Substitutions in an antibody Fv modelled against a DUF2442 domain-containing protein

The target, a DUF2442 domain-containing protein from a Gammaproteobacteria bacterium, has the sequence: MSTPLVQVEPVYSVDIPVGHKSCTVMVLPNNELRLYIANCLRKKNTREDRSEILYVSSNIELYWEEHSYVEALYDCVQHTLQVRVNQQIVFEQNIR

The starting binder, an antibody Fv, has these heavy and light variable domains: VH: EVQLLESGGGLVRPGGSLRLSCAASEFTDDEYIDVWVRQAPGKGLEWVSAISSDGSRTYYADSVKSRFTISRDNSKNTLYLQMNSLRAEDTAVYYCARKPADSPSQIELWGRGTLVTVSS VL: QSVLTQPPSVSAAPGQKVAVSCSGSSSYFERDDISWYQQLPGTAPKLLIYDDDFRASGIPDRFSGSKSGTSATLGITGLQTGDEADYYCGTLDFDLKEYVFGGGTRLTVL

Backbone model:
């Protein structure tokens, strides 16, 4: 890793192992949710629709023939962050 | 910046063989997947084959499986596509291209292409 | 055999905006990460947009990507005559274990 993932300080950040790779889920100020894979921003949700729940998801290519599916959900009211890998919850915490 | 340059295209009869080469201008430590993508005259893009940067994993479109073999020689920084049992429908411009290993969709680097014509 | 469907052509006047659609036949389309490619006449494809909505390096912000559950969209504003090209969406289809492209959309700037 040669550079930082984010130029602004996140409110919360968690690294989630997925097979031989990992992803990083960040909650930023202003209720922005980001999903990084290999230091690359893959998805973001800036709450443009003012939803209570922010959602991002992406495939993670483990190999060309094999992938996992990562979902992250952030409840902006209750301040809970949940991460799922292949539809199984692997992280869930109140981050307030 | 890495540049990719294809060579080896030409005219060949049906049933014939041809080997394409793709030279990369620089070595890189990044993990990547190299691919061949073809485009028949007046048609769209079609993925043909892929190989991991260390050469250990290879993948083929069903339309070319068993007839084409992708390989690489990392001492020469060169990608190959051996095409056997060629058919008229294999006529196309063949591009080599490079995808980061961690991106499912991002083919970010493209060569200029080499023309293969399969005709009697 | 593309599993990604694009209209064959779109057109708009210089300075206007246009959208190019890409829809998948797979029930898992909303999970796919979609890239967009520009192919100017007589040239190799060039990456414009990756992972649905991120611009490739050097691509002006008048090019944008979006995806909803049923389709992905390439948006181009401030159209210039130099934007006249074929546009392809693409993704690695994990069920087919193949990289697939849409059939392509020819943009005409009139």
């Amino acid at each position: 890793m040669s550079t930082p993932l984010v130029q602004v300080e996140p409110v919360y950040s968690v690294d989630i192992p997925v097979g031989h790779k990992s992803c990083t889920v960040m909650v930023l100020p202003n209720n922005e949710l980001r999903l990084y894979i290999a230091n690359c921003l893959r998805k973001k949700n800036t709450r443009e629709d003012r939803s209570e729940i922010l959602y991002v998801s992406s495939n993670i290519e483990l190999y060309w023939e094999e992938h996992s599916y990562v979902e992250a959900l952030y409840d902006c009211v209750q301040h809970t962050l949940q991460v799922r890998v292949n539809q199984q919850i692997v992280f869930e915490q109140n981050i307030r | 910046e890495v540049q990719l340059l294809e060579s080896g295209g030409g005219l060949v009869r049906p049933g014939g063989s041809l080997r394409l080469s793709c030279a990369a201008s620089e070595f890189t430590d990044d993990e990547y997947i190299d691919v061949w993508v073809r485009q028949a005259p007046g048609k769209g893009l079609e993925w043909v084959s892929a190989i991991s940067s260390d050469g250990s994993r290879t993948y083929y479109a069903d339309s070319v499986k068993s007839r084409f073999t992708i390989s690489r020689d990392n001492s020469k920084n060169t990608l190959y596509l051996q095409m056997n049992s060629l058919r008229a429908e294999d006529t196309a411009v063949y591009y080599c291209a490079r995808k980061p290993a961690d991106s499912p969709s991002q083919i970010e680097l493209w060569g200029r292409g080499t023309l293969v014509t399969v005709s009697s | 055999q593309s599993v990604l469907t694009q209209p064959p052509s779109v057109s708009a006047a210089p300075g206007q905006k246009v959208a190019v659609s890409c829809s998948g036949s797979s029930s898992y389309f909303e999970r796919d990460d979609i890239s967009w490619y520009q192919q100017l006449p007589g040239t190799a494809p060039k990456l414009l947009i990756y992972d649905d909505d991120f611009r490739a390096s050097g691509i002006p912000d008048r090019f944008s990507g979006s995806k909803s559950g049923t389709s992905a969209t390439l948006g181009i504003t401030g159209l210039q005559t130099g934007d006249e090209a074929d546009y392809y969406c693409g993704t690695l289809d994990f069920d087919l274990k193949e990289y697939v492209f849409g059939g392509g959309t020819r943009l005409t700037v009139l």

Residues are numbered sequentially along each chain, rather than by an antibody scheme. All structures are computed rather than measured, so every effect on binding is a prediction drawn from them.

The site spans several target strands and loops. Target Trp64, in a loop, is surrounded by heavy Ile33, Val35, Trp47, Ala50, Tyr59 and Lys99 and by light Leu92 and Tyr99. Its neighbour Glu65 meets heavy Arg57 and Tyr59 and light Lys97. The target strands present Lys21, Glu61 and the stretch from Leu41 to Lys44, which face heavy CDR3 and light CDR1 and CDR2. Each design is made from the best design so far, initially the starting binder, and compared with it.

1. In the variant with heavy Ser53Trp and heavy Asp102Tyr, the predicted hold on the target is about unchanged. Position 53, in CDR2, makes no steady contact with either side chain. In CDR3, Tyr102 gives up the aspartate's salt bridge to target Lys21 but keeps the contact with Ala38 and the backbone hydrogen bond to Arg42. Light Tyr50 gains a hydrogen bond to target Thr3. Neither substitution is kept.

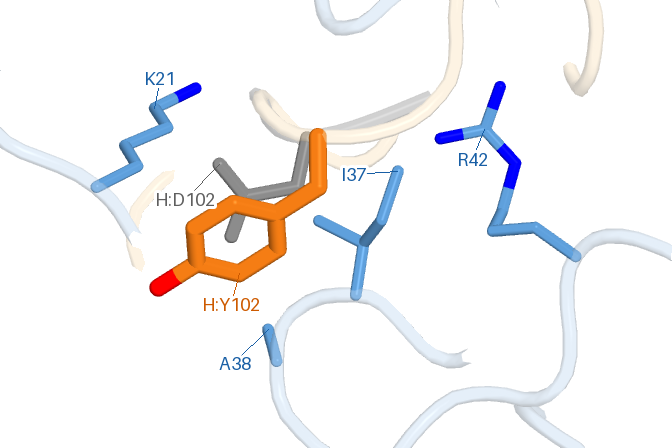
Heavy Asp102Tyr with target Lys21, Ile37, Ala38 and Arg42, showing the old side chain in gray, the new in orange and the target in blue. Each close-up shows one of several predicted models, with close polar atoms joined by dashes; the text follows the consensus of the predictions, so the two can differ.

2. The binder bearing heavy Asp102Tyr alone is predicted to stick about as well as the best design so far. The ring lies against target Ala38 and Cys40, and the backbone bond to Arg42 survives. This packing may offset the lost salt bridge to Lys21. Aspartate stays.

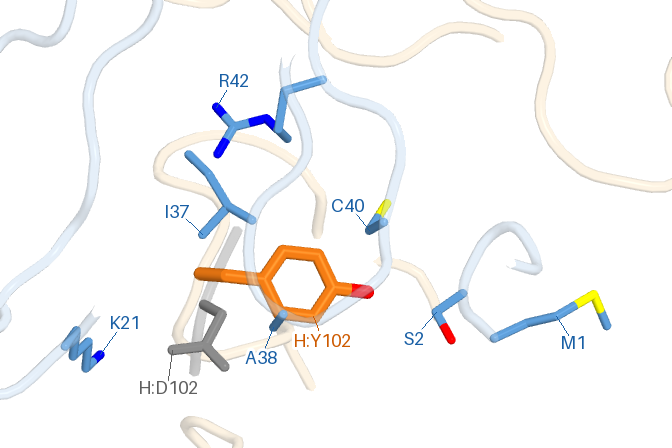
Heavy Asp102Tyr with target Lys21, Ile37, Ala38, Cys40 and Arg42.

3. Together, heavy Ala101Asp and heavy Pro104Ser render the binder less sticky in the prediction. Both original CDR3 residues only graze the target, Ala101 near Lys21 and Glu61, and Pro104 near Arg42, Asn59 and Glu61. The variant cannot be placed reliably on the target, so contacts do not explain the loss. The pair is discarded.

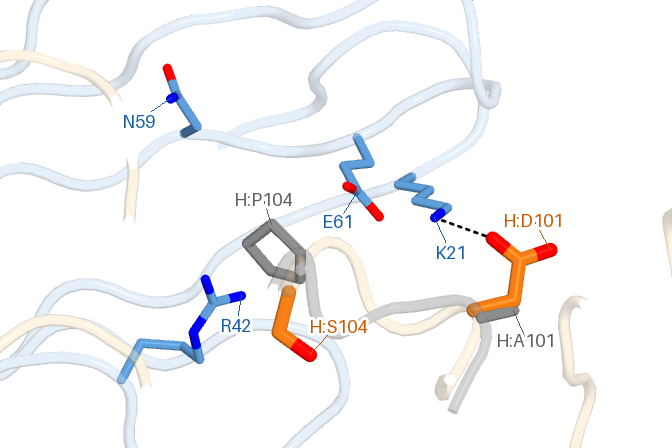
Heavy Ala101Asp and Pro104Ser with target Lys21, Arg42, Asn59 and Glu61.

4. The binder is altered by heavy Ala101Pro, and its predicted grip stays much as it was. Proline, like alanine, only brushes target Lys21 and Glu61. The loop appears to accept a more constrained backbone here without profiting from it, and alanine is retained.

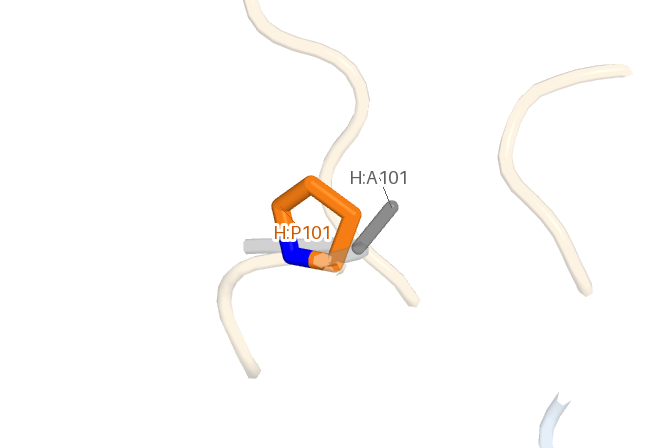
Heavy Ala101Pro, with no target residue close enough to be drawn.

5. In the variant with light Phe54Arg and light Glu98Arg, the computed hold is about the same. Phe54, in CDR2, rests on target Leu41, Arg42 and Lys43, whereas arginine loses that packing and brings a positive charge near Lys44. Position 98, in CDR3, remains marginal to target Trp64, and heavy Asp102 leaves target Ala38. These contacts do not explain why no penalty appears. Neither substitution is kept.

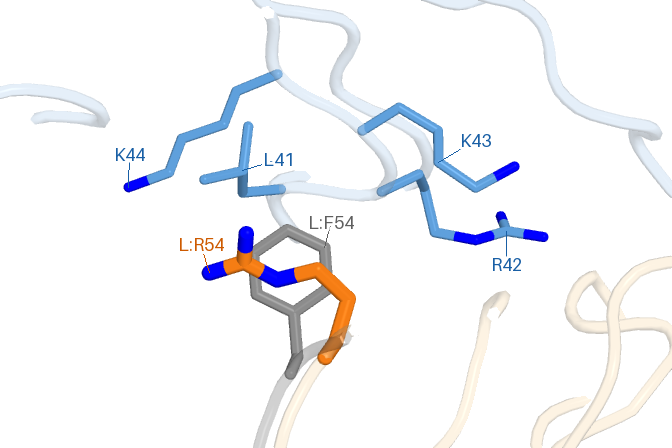
Light Phe54Arg with target Leu41, Arg42, Lys43 and Lys44.

6. The binder bearing heavy Asp102Phe is expected to stick about as well as the best design so far. Phenylalanine covers target Ile37, Ala38 and Cys40 and preserves the backbone bond to Arg42, while light Asp51 stops packing against that arginine. As with tyrosine, nonpolar contact seems to substitute for the Lys21 salt bridge. Aspartate again stays.

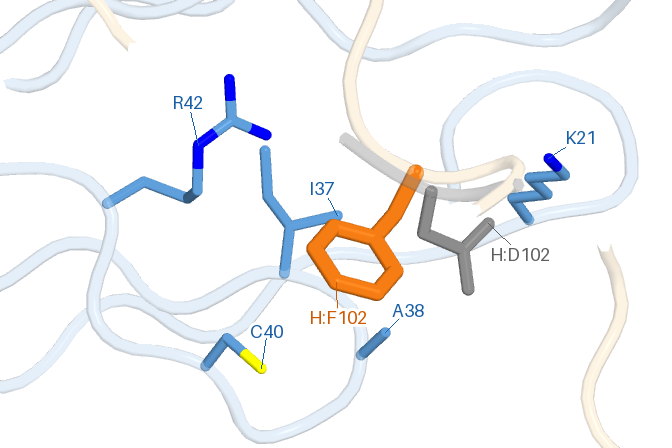
Heavy Asp102Phe with target Lys21, Ile37, Ala38, Cys40 and Arg42.

7. Heavy Lys99Leu and light Phe54Trp together make the binder far stickier in the prediction. Lys99, at the base of CDR3, bridges to target Glu61 and lies against Trp64; leucine forms no bridge and only skims Trp64. Further along the loop, however, heavy Ser103 now meets target Cys40 and Arg42, and heavy Pro104 meets Glu61. Light Trp54 contacts target Leu41 and Lys44 in place of Leu41, Arg42 and Lys43. A better seated heavy CDR3 may account for the gain, though this design cannot separate the substitutions. Both are carried forward.

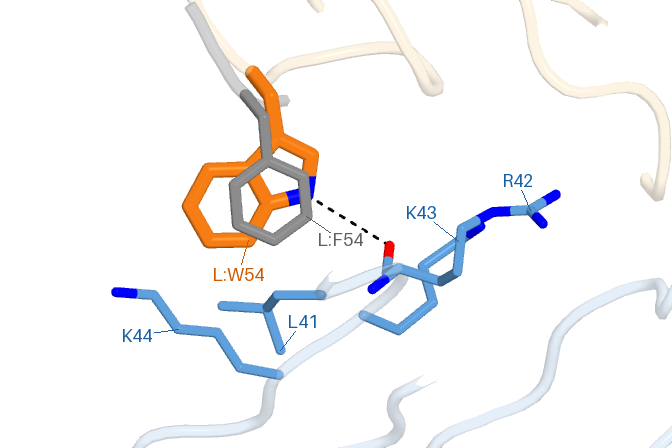
Light Phe54Trp with target Leu41, Arg42, Lys43 and Lys44.

8. The binder is altered by light Asp32Glu and light Phe94Gly, and its predicted grip is greatly loosened. Position 32, in CDR1, scarcely reaches target Asn59 with either acid. In CDR3, glycine removes the ring that lay against target His67, which light Leu92 now contacts. Lost bulk and a more flexible loop are plausible causes, but Glu32 may contribute. Both are discarded.

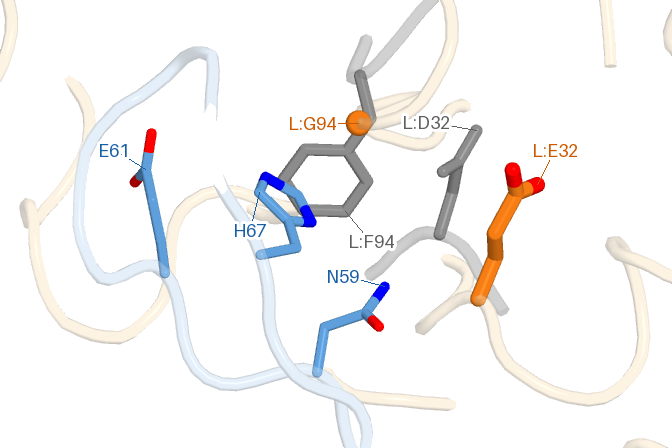
Light Asp32Glu and Phe94Gly with target Asn59, Glu61 and His67.

9. In the light Asp33Asn variant, the predicted hold is stronger. This CDR1 aspartate forms salt bridges with target Arg42 and Lys43 but also lies close to the like-charged Glu61. Asparagine instead hydrogen-bonds to Lys43 and Ser58, and light Asp52 takes up a salt bridge to Lys43. The neutral amide probably relieves repulsion while still satisfying polar neighbours, although light Arg31 loses its backbone bond to target Asn59. Asn33 is carried forward.

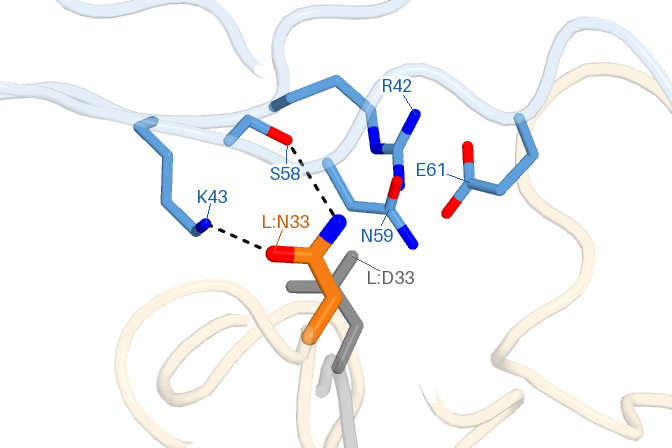
Light Asp33Asn with target Arg42, Lys43, Ser58, Asn59 and Glu61.

10. The binder bearing heavy Asp102Glu is predicted to stick less well than the best design so far. Glutamate keeps the charge and the contact with target Ala38, yet loses both the Lys21 salt bridge and the backbone bond to Arg42. New contacts elsewhere, including a hydrogen bond from heavy Ser105 to target Glu61, do not appear to compensate. Since the tolerated aromatic residues kept the backbone bond, its loss may be the important one. Aspartate stays.

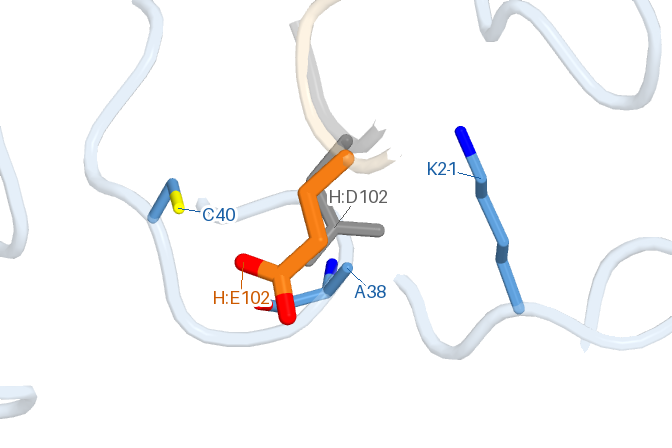
Heavy Asp102Glu with target Lys21, Ala38 and Cys40.

11. Light Trp54Phe, which restores the starting residue, renders the binder stickier in the prediction. Tryptophan touches target Leu41 and Lys44 and hydrogen-bonds to the Arg42 backbone. Phenylalanine forgoes that bond but lies along the whole stretch from Leu41 to Lys44, and light Arg31 regains its bond to target Asn59. The smaller ring seems to fit better, which points to heavy Leu99 as the source of the gain in design 7. Phe54 is carried forward.

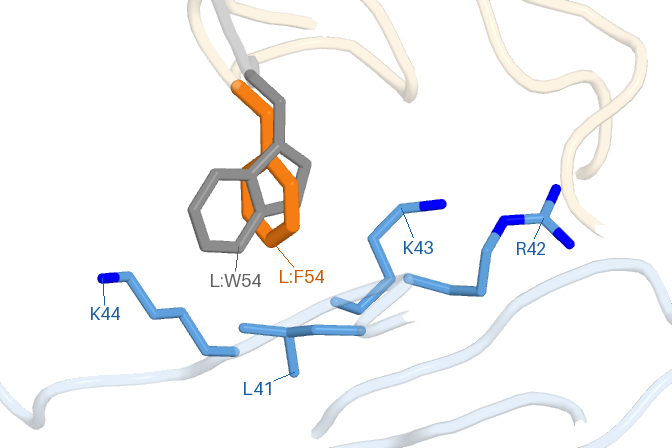
Light Trp54Phe with target Leu41, Arg42, Lys43 and Lys44.

12. The binder is altered by heavy Ser103Arg and light Asn33Ile, and its computed grip is greatly loosened. Ser103 hydrogen-bonds to target Arg42, whereas arginine sits near the like-charged Lys21. Ile33 trades the hydrogen bonds to target Lys43 and Ser58 for nonpolar contact with Arg42, Asn59 and Glu61. The binder shifts on the target, and heavy Asp102 loses its salt bridge to target Lys21. Either substitution could be responsible, and neither is kept.

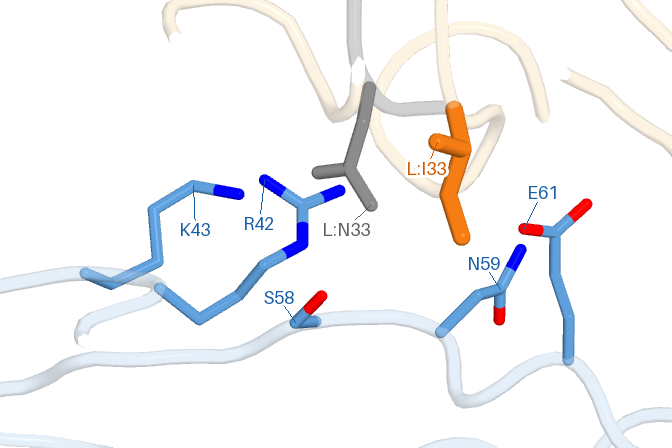
Light Asn33Ile with target Arg42, Lys43, Ser58, Asn59 and Glu61.

13. In the light Asp51Glu variant, the predicted hold is weaker. The longer CDR2 acid keeps the salt bridge to target Arg42 and adds another to Lys43. However, heavy Ser103 loses its hydrogen bond to Arg42, and light Asn33 its bond to target Ser58. The extra methylene probably disturbs this polar network by more than the added bridge repays. Aspartate is retained.

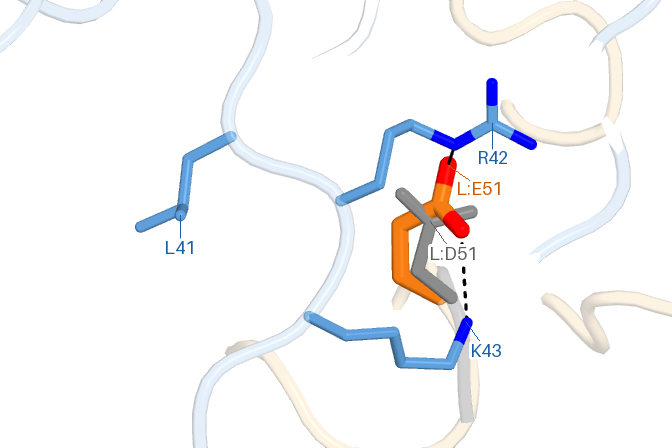
Light Asp51Glu with target Leu41, Arg42 and Lys43.

14. The binder bearing heavy Pro104Ser and light Leu92Gln is predicted to stick far less well than the best design so far. Serine largely withdraws from target Glu61, against which proline rested. Gln92, in light CDR3, stays beside target Trp64 and bonds to its backbone, but loses the leucine's contact with His67. Heavy Asp102 also loses its bonds to target Lys21 and Arg42, suggesting an unsettled loop. Pro104Ser has now featured in two unfavourable pairs, though never alone. Both substitutions are discarded.

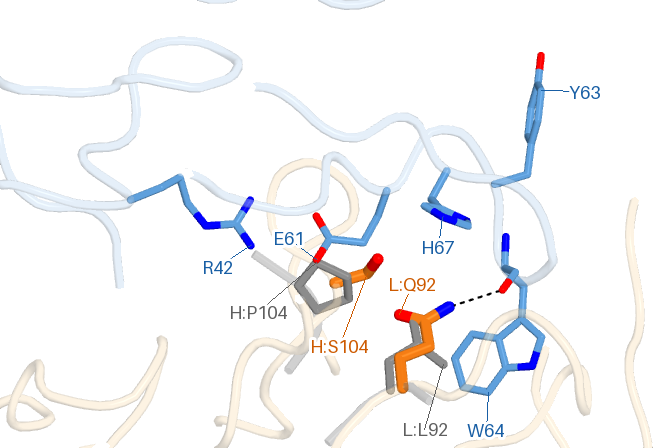
Heavy Pro104Ser and light Leu92Gln with target Arg42, Glu61, Tyr63, Trp64 and His67.

15. Heavy Leu99Lys, a return to the starting residue, makes the binder far less sticky in the prediction. Both side chains now lie against target Trp64, and lysine recovers the salt bridge to Glu61, but heavy Ser103 loses its hydrogen bond and packing with target Arg42. This isolates position 99 as a major contributor. Leucine probably spares the cost of burying a charge beside Trp64 and lets CDR3 settle against Arg42. It is retained.

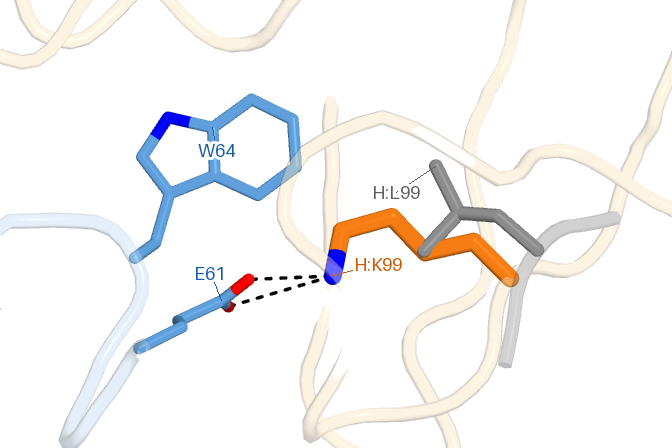
Heavy Leu99Lys with target Glu61 and Trp64.

16. The binder is altered by light Phe94Ile, and its expected grip is essentially unchanged. Isoleucine contacts target Asn59 instead of His67, and light Arg31 loses its backbone bond to Asn59. An aromatic ring thus seems unnecessary here, though design 8 hints that some bulk may matter. Phenylalanine stays.

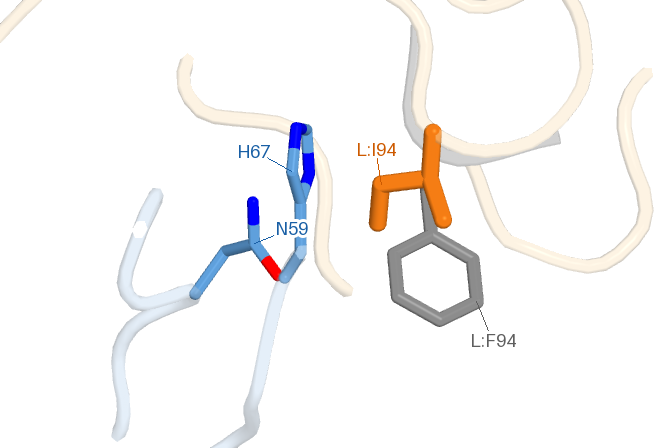
Light Phe94Ile with target Asn59 and His67.

17. In the heavy Ser103Gly variant, the predicted hold is far weaker. Glycine loses the serine's hydrogen bond and packing with target Arg42. Heavy Ala101 and Asp102 also lose their backbone bonds to target Lys21 and Arg42 respectively, while heavy Pro104 and Ser105 make new contacts. Serine probably both engages Arg42 and holds the loop in register, and it is retained.

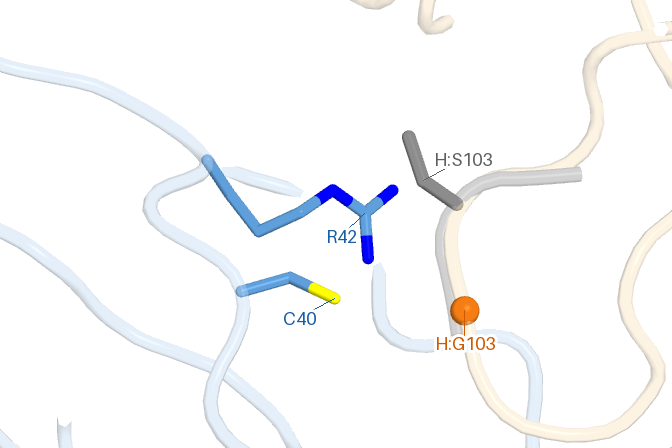
Heavy Ser103Gly with target Cys40 and Arg42.

The best design overall is design 11, which differs from the start by heavy Lys99Leu and light Asp33Asn. It is predicted to bind far better than the start, with a confidently modelled interface. Its sequence is: VH: EVQLLESGGGLVRPGGSLRLSCAASEFTDDEYIDVWVRQAPGKGLEWVSAISSDGSRTYYADSVKSRFTISRDNSKNTLYLQMNSLRAEDTAVYYCARLPADSPSQIELWGRGTLVTVSS VL: QSVLTQPPSVSAAPGQKVAVSCSGSSSYFERDNISWYQQLPGTAPKLLIYDDDFRASGIPDRFSGSKSGTSATLGITGLQTGDEADYYCGTLDFDLKEYVFGGGTRLTVL

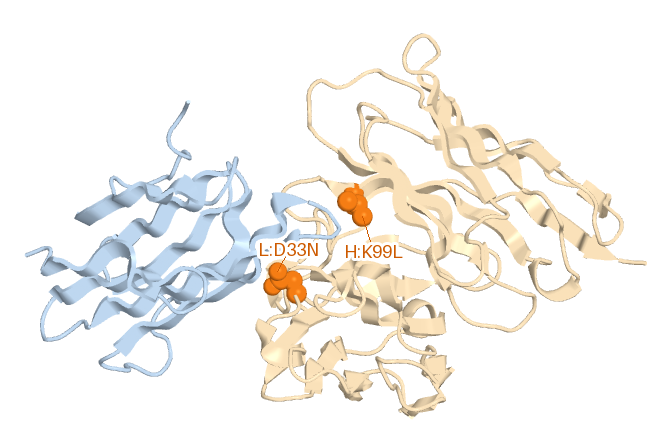
The final complex, with the target in pale blue, the binder in pale orange and the side chains that differ from the start as orange spheres.

Against this target, the predictions favour a largely nonpolar enclosure for Trp64, with leucine rather than lysine at heavy 99. The rest of that enclosure, and the contacts of heavy Arg57 and Tyr59 with target Glu65, persist from the start but are mostly untested. Around target Arg42 and Lys43, the predictions favour short polar side chains: serine at heavy 103, aspartate at light 51 and neutral asparagine at light 33, where target Glu61 is also close. Heavy 102 accepts aspartate or, as tested in the starting binder, phenylalanine or tyrosine, each preserving the backbone bond to Arg42. Phenylalanine is preferred to tryptophan at light 54, while light 94 accepts phenylalanine or isoleucine.

The substitutions to avoid are lysine at heavy 99, glycine at heavy 103 and glutamate at heavy 102 or light 51. Replacing heavy Pro104 or light Leu92, or placing glycine at light 94, is suspect only on the evidence of paired substitutions. In these models, an added salt bridge is a poor trade when it disturbs the hydrogen bonds around target Arg42.